Side-chain changes at a nanobody's interface with YddQ

The starting design was a 125-residue nanobody whose three complementarity-determining regions (CDRs) rested on loops of YddQ, an uncharacterized isochorismatase family protein from Bacillus subtilis. None of the binders was made or tested, and all structures and binding effects are predictions.

Target sequence: MTTALLVIDIQNDYFPNGKMALTNPEKAAQNAAKLLSHFRNTGAPVFHVQHITEGNIAHFFHPNTEGVEIHESVRPLEKETVIVKHMPNSFFNTDLNGKLQEEGVKELVVCGMMSHMCIDATVRSAVEHGYVCQVVEDACATTTLQIEDKIVPAEHVHYAFMAALNGVYATVKTTEAFLK

Starting nanobody: DVQLVESGGGLVQPGGSLRLSCAASGFTRSIAVMGWFRQAPGKEREFIGAIITVNGNIYYAVSEKGRFTISRDNSKNTLYLQMNSLRPEDTAVYYCAAERSSGGMYWGEENVDYWGQGTLVTVSS

Structure prediction before any mutation:
């Protein structure tokens, strides 16, 4: 069974001084970097996903900005695949599934940003495409959300979505648990 | 309900500066995003920038060239727009806007829940 790492949207706009800074993105990125080193050291496949905003869909990740670039902590190697997407689901209108099949991938280890949006959408789509998924939750980050006067702190957003994925869609683990 | 009241507009010479204010009142706890739009004569209303109230993240329209700065005084529920190096093409009615949800990816006016009455800025020599 070939297992690939999928690093989703760890890009500069999610970091301090970016247009959509998240809660504690640095810790998530450090853990993603540990996963990335592990997969590189074992020779397992790695896929990077880069979100690029088209038109006026979002106010961040715009083309030709520092914000859209993949963060240095998880910088892709020249030989590593980078999939460009324009919507939260990394499979939607991309060649991700084709690239995964070319490598014979059957299982995905998923990390990245945001826990409630691109991670959630991509994991659910991956299961529908037949992949077995693991999510490394402390290599994922998100932000505080609000609807009307209901404020949901980032930690609660994060764990609500991780709990929702765990079991039916994925096995949710910490970086430490995964690397044991 | 929420009311938004802009102030600080007026006549200014090219190269000058103005600071616009938007005071929010009413059920302001429901405000998740506050921002600025403007509408020049004969043009569609366009987004300038916004601030997400719960985390202070500020974002500007792609077309914004860095002459405008948004800030917010949380204790007073007041949003500011500092406009520098003003040009005749900045002549417009400037609107304060508020949204009740912060999870959106868009900055178009279709997401705005509350509008101010607007304040006129005229840049003329």
């Amino acid at each position: 069974m070939t297992t690939a790492l999928l690093v989703i949207d760890i890009q500069n706009d999610y970091f301090p001084n970016g247009k959509m800074a998240l809660t504690n993105p640095e810790k998530a990125a450090q853990n993603a970097a540990k996963l990335l080193s592990h997969f590189r050291n074992t020779g397992a496949p790695v896929f990077h996903v880069q979100h690029i905003t088209e038109g006026n869909i979002a106010h961040f990740f715009h083309p030709n900005t520092e914000g859209v670039e993949i963060h240095e902590s998880v910088r892709p190697l020249e030989k590593e695949t980078v999939i460009v997407k324009h919507m939260p689901n990394s499979f939607f209108n991309t060649d991700l599934n084709g690239k995964l099949q070319e490598e014979g991938v059957k299982e995905l280890v998923v990390c990245g940003m945001m826990s409630h949006m691109c991670i959630d959408a991509t994991v659910r789509s991956a299961v529908e495409h037949g992949y077995v998924c693991q999510v490394v939750e402390d290599a994922c980050a998100t932000t505080t959300l609000q609807i009307e006067d209901k404020i949901v702190p980032a930690e609660h957003v994060h764990y609500a979505f991780m709990a929702a994925l765990n079991g039916v869609y994925a096995t949710v683990k910490t970086t430490e648990a995964f690397l044991k | 309900d929420v009311q938004l009241v802009e102030s600080g507009g007026g006549l200014v010479q090219p190269g000058g500066s103005l600071r616009l204010s938007c005071a929010a009142s009413g059920f302001t706890r429901s405000i998740a995003v506050m921002g600025w739009f403007r509408q020049a004569p004969g043009k569609e209303r366009e987004f300038i920038g916004a601030i997400i109230t719960v985390n202070g993240n500020i974002y500007y329209a792609v077309s914004e060239k860095g002459r405008f700065t948004i800030s917010r005084d949380n204790s007073k529920n007041t949003l500011y727009l500092q406009m520098n190096s003003l040009r005749p093409e900045d002549t417009a009615v400037y609107y304060c806007a508020a949204e009740r949800s912060s999870g959106g990816m868009y900055w178009g006016e279709e997401n705005v829940d509350y509008w101010g009455q607007g304040t006129l800025v005229t840049v003329s020599s």

Residues are numbered sequentially along each chain, not by an antibody scheme. In the binder's CDR3, R100 and S102 paired backbone to backbone with target E148 and Q146, respectively, and R100 also formed a salt bridge with E148. Binder M105, Y106 and W107 lay against target M117, I57 and H59. CDR1 covered target Q146, E148 and D149, while CDR2 reached target A21, H59, T143, T144 and I151.

The first mutant changed M to Y at position 105 in CDR3, and predicted binding was about the same. The methionine had rested on target M117, and the ring also reached target F60 and P88. Elsewhere, binder N55 lost its hydrogen bond to target T143, so gains and losses may have cancelled. The starting design was kept.

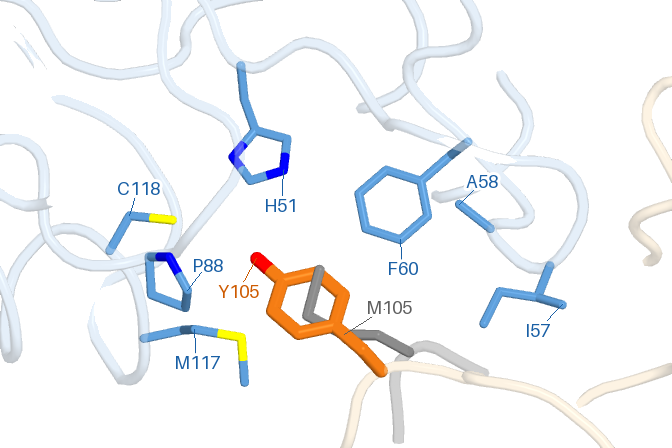
M to Y at position 105, with the old side chain gray, the new one orange and target residues, including F60, P88 and M117, blue. The close-ups each come from a single predicted structure, whose polar contacts are dashed; the text counts only contacts that most of the models share.

Changing M to L at position 105 weakened predicted binding. Leucine met target F60, P88 and M117, just as tyrosine had, and the same bond to target T143 disappeared. A branched side chain may fit this largely nonpolar site less comfortably, but the contacts do not explain the difference.

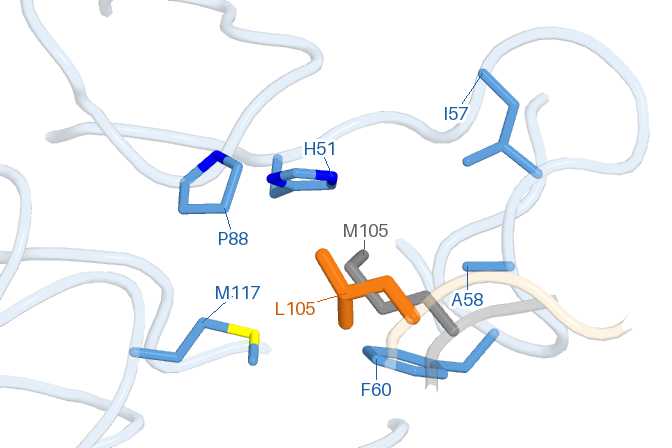
M to L at position 105, near target F60, P88 and M117.

With S to N at position 30 in CDR1, the mutant was about level with the starting design. Both small polar side chains lay against target E148. New contacts elsewhere, including binder I52 against target M20, brought no clear advantage, and serine stayed.

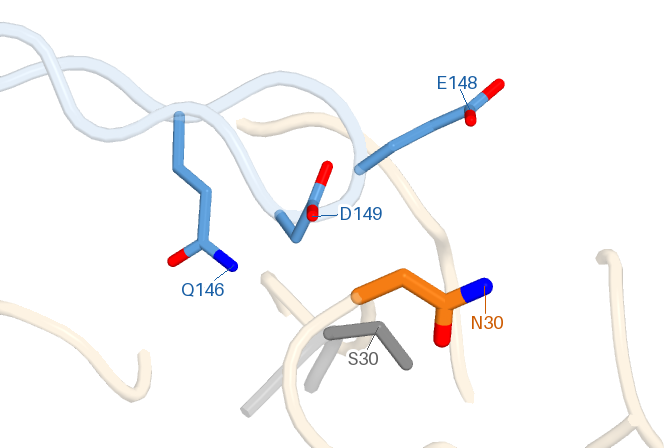
S to N at position 30, beside target Q146, E148 and D149.

The change of W to Y at position 107 in CDR3 was inferior by the score. Tryptophan had leaned on target H59, whereas tyrosine lay along target N56 through H59 and hydrogen-bonded to H62 and the backbone of A58 and H59. However, CDR2 lost its hydrogen bonds to target T143 and A21 and its contact with I151. The local gains may have come at the expense of the binder's overall seating.

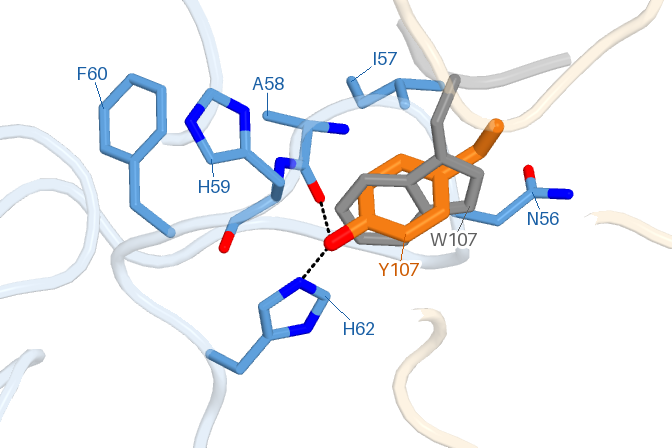
W to Y at position 107, with target N56, I57, A58, H59 and H62.

Predicted binding hardly moved on changing M to F at position 105. Phenylalanine kept the contact with target M117 and added H51 and F60, while binder Y59 left target H59 and binder N55 lost its bond to target T143. A ring seemed acceptable here with or without a hydroxyl, but methionine was retained.

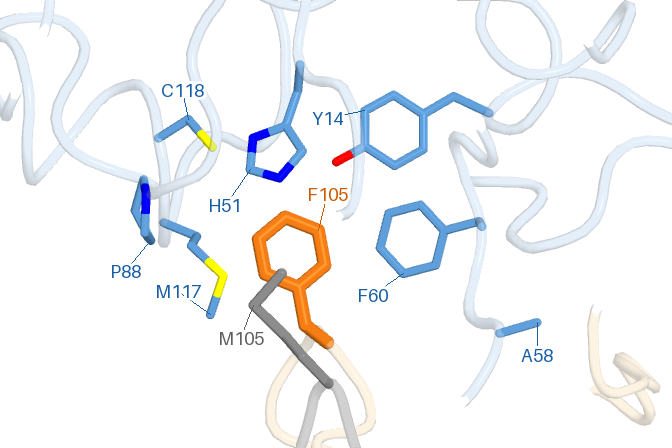
M to F at position 105, among target H51, F60 and M117.

The next mutant changed S to W at position 102 in CDR3, and predicted binding was far stronger. Serine's additional hydrogen bond to the backbone of target Q146 was lost, but the main-chain pairing survived, and the indole ring reached target M20 and H59. Binder V54 and S101 also settled against target Q146 and I147, although CDR2 lost its bonds to target T143 and A21. Fuller packing around the paired backbones plausibly accounted for the gain. This became the best design so far.

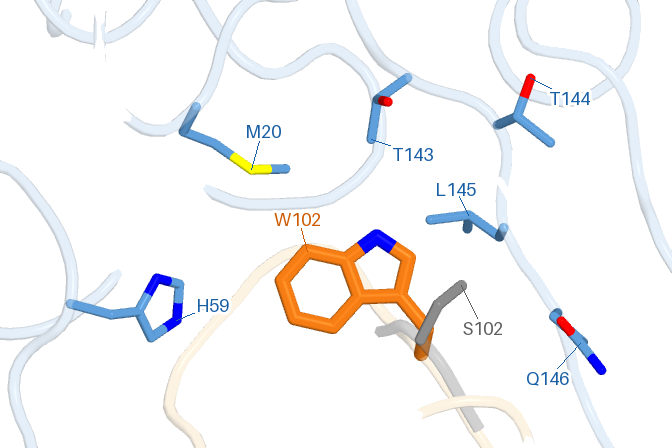
S to W at position 102, with target M20, H59, L145 and Q146.

On that background, A to Y at position 32 in CDR1 was far inferior by the score. Alanine had sat against target Q146, and with tyrosine no reliable bound arrangement was predicted. The large ring may have crowded the segment that pairs with CDR3, though there were no dependable contacts to confirm this.

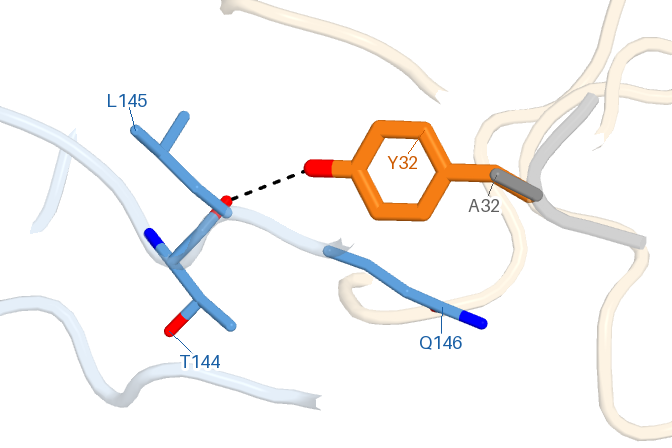
A to Y at position 32, with target T144, L145 and Q146.

Two CDR3 changes together, E to I at position 99 and N to D at position 111, left predicted binding essentially unchanged. Neither position held a lasting contact with the target before or after, which may be why altering their charges mattered little. Neither change was carried forward.

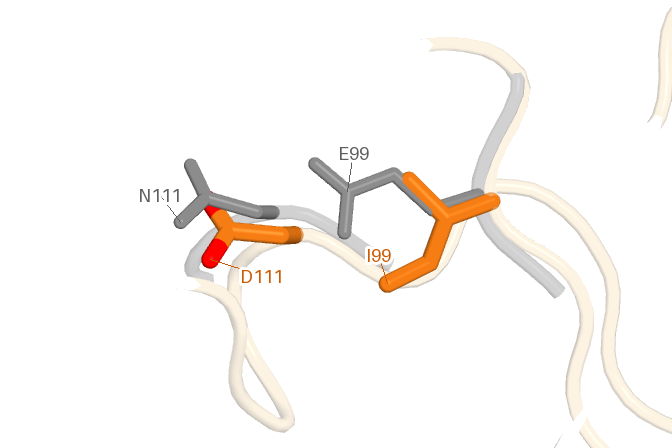
E to I at position 99 and N to D at position 111, with no target residue close enough to draw.

Combining R to S at position 29 in CDR1 with M to W at position 105 roughly matched the best design so far. Binder R29 had made a backbone hydrogen bond to target Q146, whereas serine only grazed that loop. Tryptophan extended beyond target M117 to H51, A58, F60 and M114 and bonded to the backbone of I57. The effects may have offset each other or both been small, and the pair was not adopted.

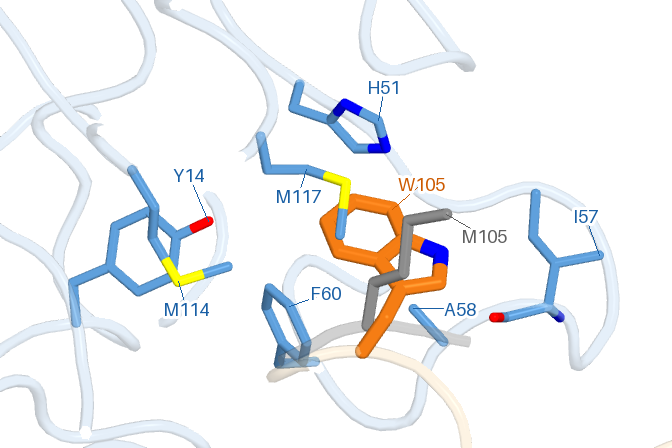
M to W at position 105, among target H51, I57, F60, M114 and M117.

A mutant with I to T at position 58 in CDR2 and M to K at position 105 was slightly inferior by the score. The isoleucine had no stable target contact, and threonine only brushed target K19. Lysine gave up methionine's packing on target M117 for marginal contact with H51, T53 and H59. A charged group probably suited this site poorly, but the two changes were not separated.

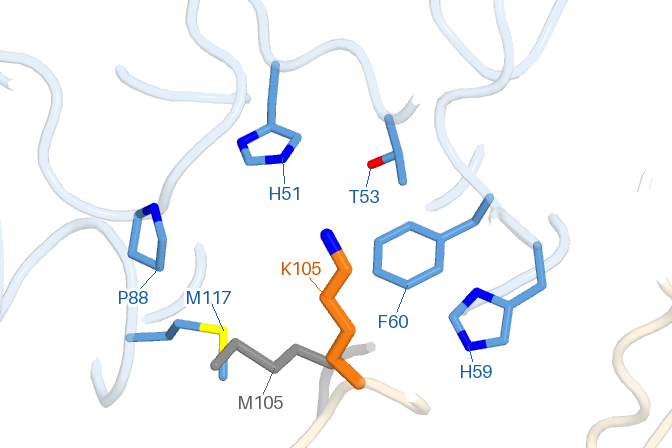
M to K at position 105, near target H51, T53, H59 and M117.

Changing R to Y at position 29 along with Y to Q at position 59 in CDR2 made no appreciable difference to predicted binding. Position 29 traded its backbone bond to target Q146 for packing on E148 and D149, while binder S30 took up a backbone bond to Q146. Position 59 exchanged packing on target H59 for a hydrogen bond to the backbone of target K19. These apparently even trades were not kept.

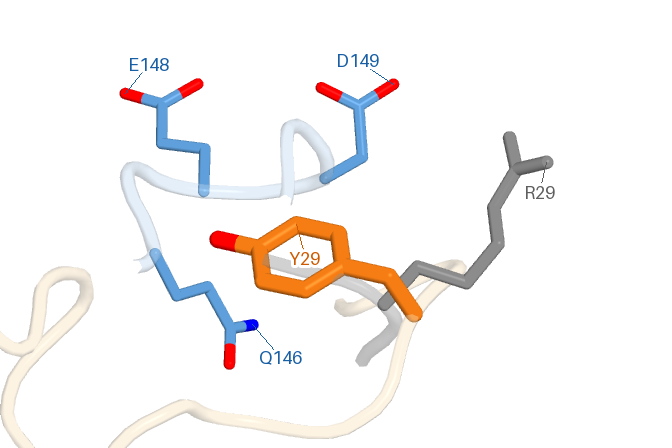
R to Y at position 29, beside target Q146, E148 and D149.

The change of W to N at position 102 was on a par with the best design so far. Asparagine lost the ring's contacts with target M20 and H59 but kept the main-chain pairing, lay against target L145 and hydrogen-bonded to the backbone of T144 and Q146. A large ring was therefore not essential, and polar bonds to the target's backbone could apparently stand in for its packing. Tryptophan remained in place.

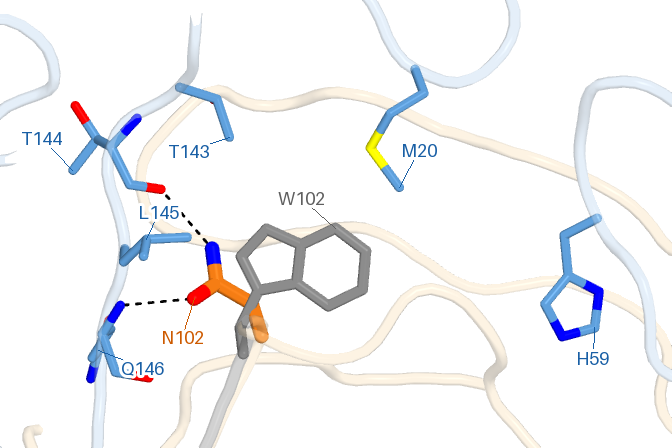
W to N at position 102, with target M20, T144, L145 and Q146.

Predicted binding became slightly stronger with N to A at position 57 in CDR2. The asparagine had already lost its original hydrogen bond and only skimmed target K19 and A21, and alanine made no persistent contact. Removing a poorly satisfied polar group may have lowered the cost of shedding water, although no new contact explains the gain. The change was carried forward alongside binder W102.

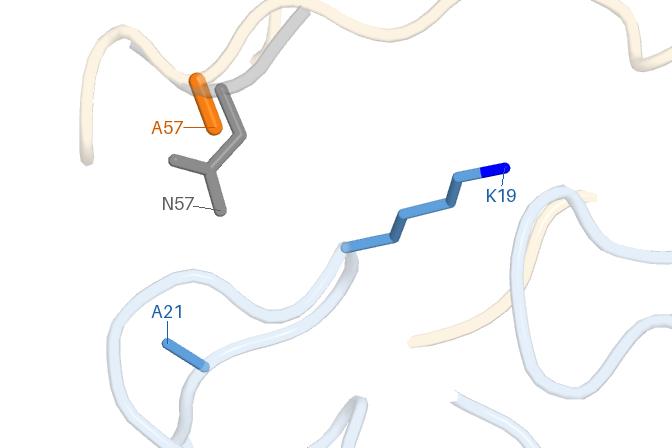
N to A at position 57, near target K19 and A21.

The mutant combining R to K at position 29 with Y to L at position 59 was superior by the score. Lysine preserved the backbone bond to target Q146 but lacked the salt bridge that arginine by then made with target D149. Where tyrosine had met only target H59, leucine fitted among K19, A58, H59 and F60, and the neighbouring binder Y60 gained a backbone hydrogen bond to target H62. This suggests closer seating on that loop, but neither change was tried alone. Both entered the best design so far.

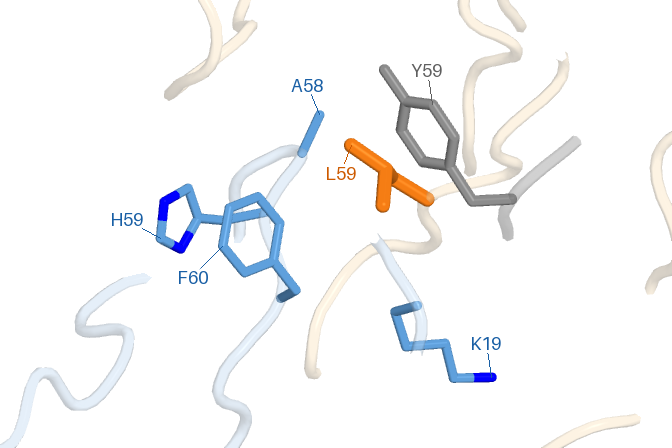
Y to L at position 59, with target K19, A58, H59 and F60.

From there, L to F at position 59 left predicted binding much as it was. Of leucine's partners, phenylalanine kept only target H59, and binder Y60 lost its bond to target H62. Binder V62, in the framework, gained packing and a backbone bond with target N56, perhaps in compensation. Leucine was kept, although its wider contacts were evidently not indispensable.

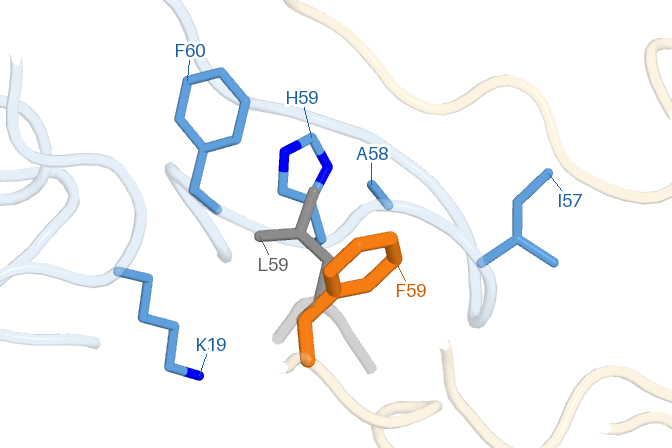
L to F at position 59, near target K19, A58, H59 and F60.

Made alone, the change of M to W at position 105 was neither superior nor inferior by the score. Methionine now touched target H51, P88 and M117, and tryptophan added H59, F60, M114 and C118. Meanwhile, binder F27 left target D149 and binder Y60 lost its bond to target H62. Filling more of this site again brought no net benefit, possibly because it disturbed contacts elsewhere.

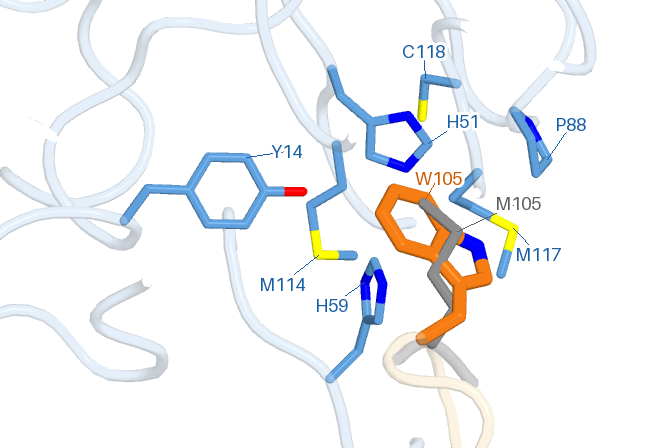
M to W at position 105, among target H51, H59, P88, M114, M117 and C118.

The best design overall carried R to K at position 29, N to A at position 57, Y to L at position 59 and S to W at position 102. Its predicted binding was far stronger than that of the starting design, and its interface was modelled with confidence.

Final nanobody: DVQLVESGGGLVQPGGSLRLSCAASGFTKSIAVMGWFRQAPGKEREFIGAIITVNGAILYAVSEKGRFTISRDNSKNTLYLQMNSLRPEDTAVYYCAAERSWGGMYWGEENVDYWGQGTLVTVSS

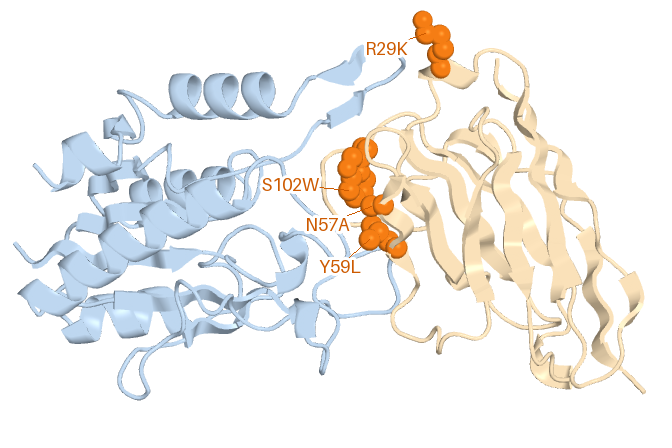
The whole final complex, with the target pale blue, the binder pale orange and the side chains that differ from the start as orange spheres.

Against YddQ, the predictions favored a binder whose positions 100 and 102 paired with the backbone of target E148 and Q146. The largest gain came at position 102, where tryptophan reaching target M20 far outdid serine, and asparagine bonding to the target's backbone served about as well as tryptophan. They also favored a small residue at binder position 32, tryptophan at 107 beside target A58 and, slightly, alanine at 57. Leucine or phenylalanine at 59, against target H59, did well in company with lysine at 29. At 105, facing target M117, methionine sufficed and aromatic rings were tolerated without benefit. The predictions argued against tyrosine at 32 or 107, leucine at 105 and, less certainly, lysine there, and they did not reward a side chain simply for touching more of the target.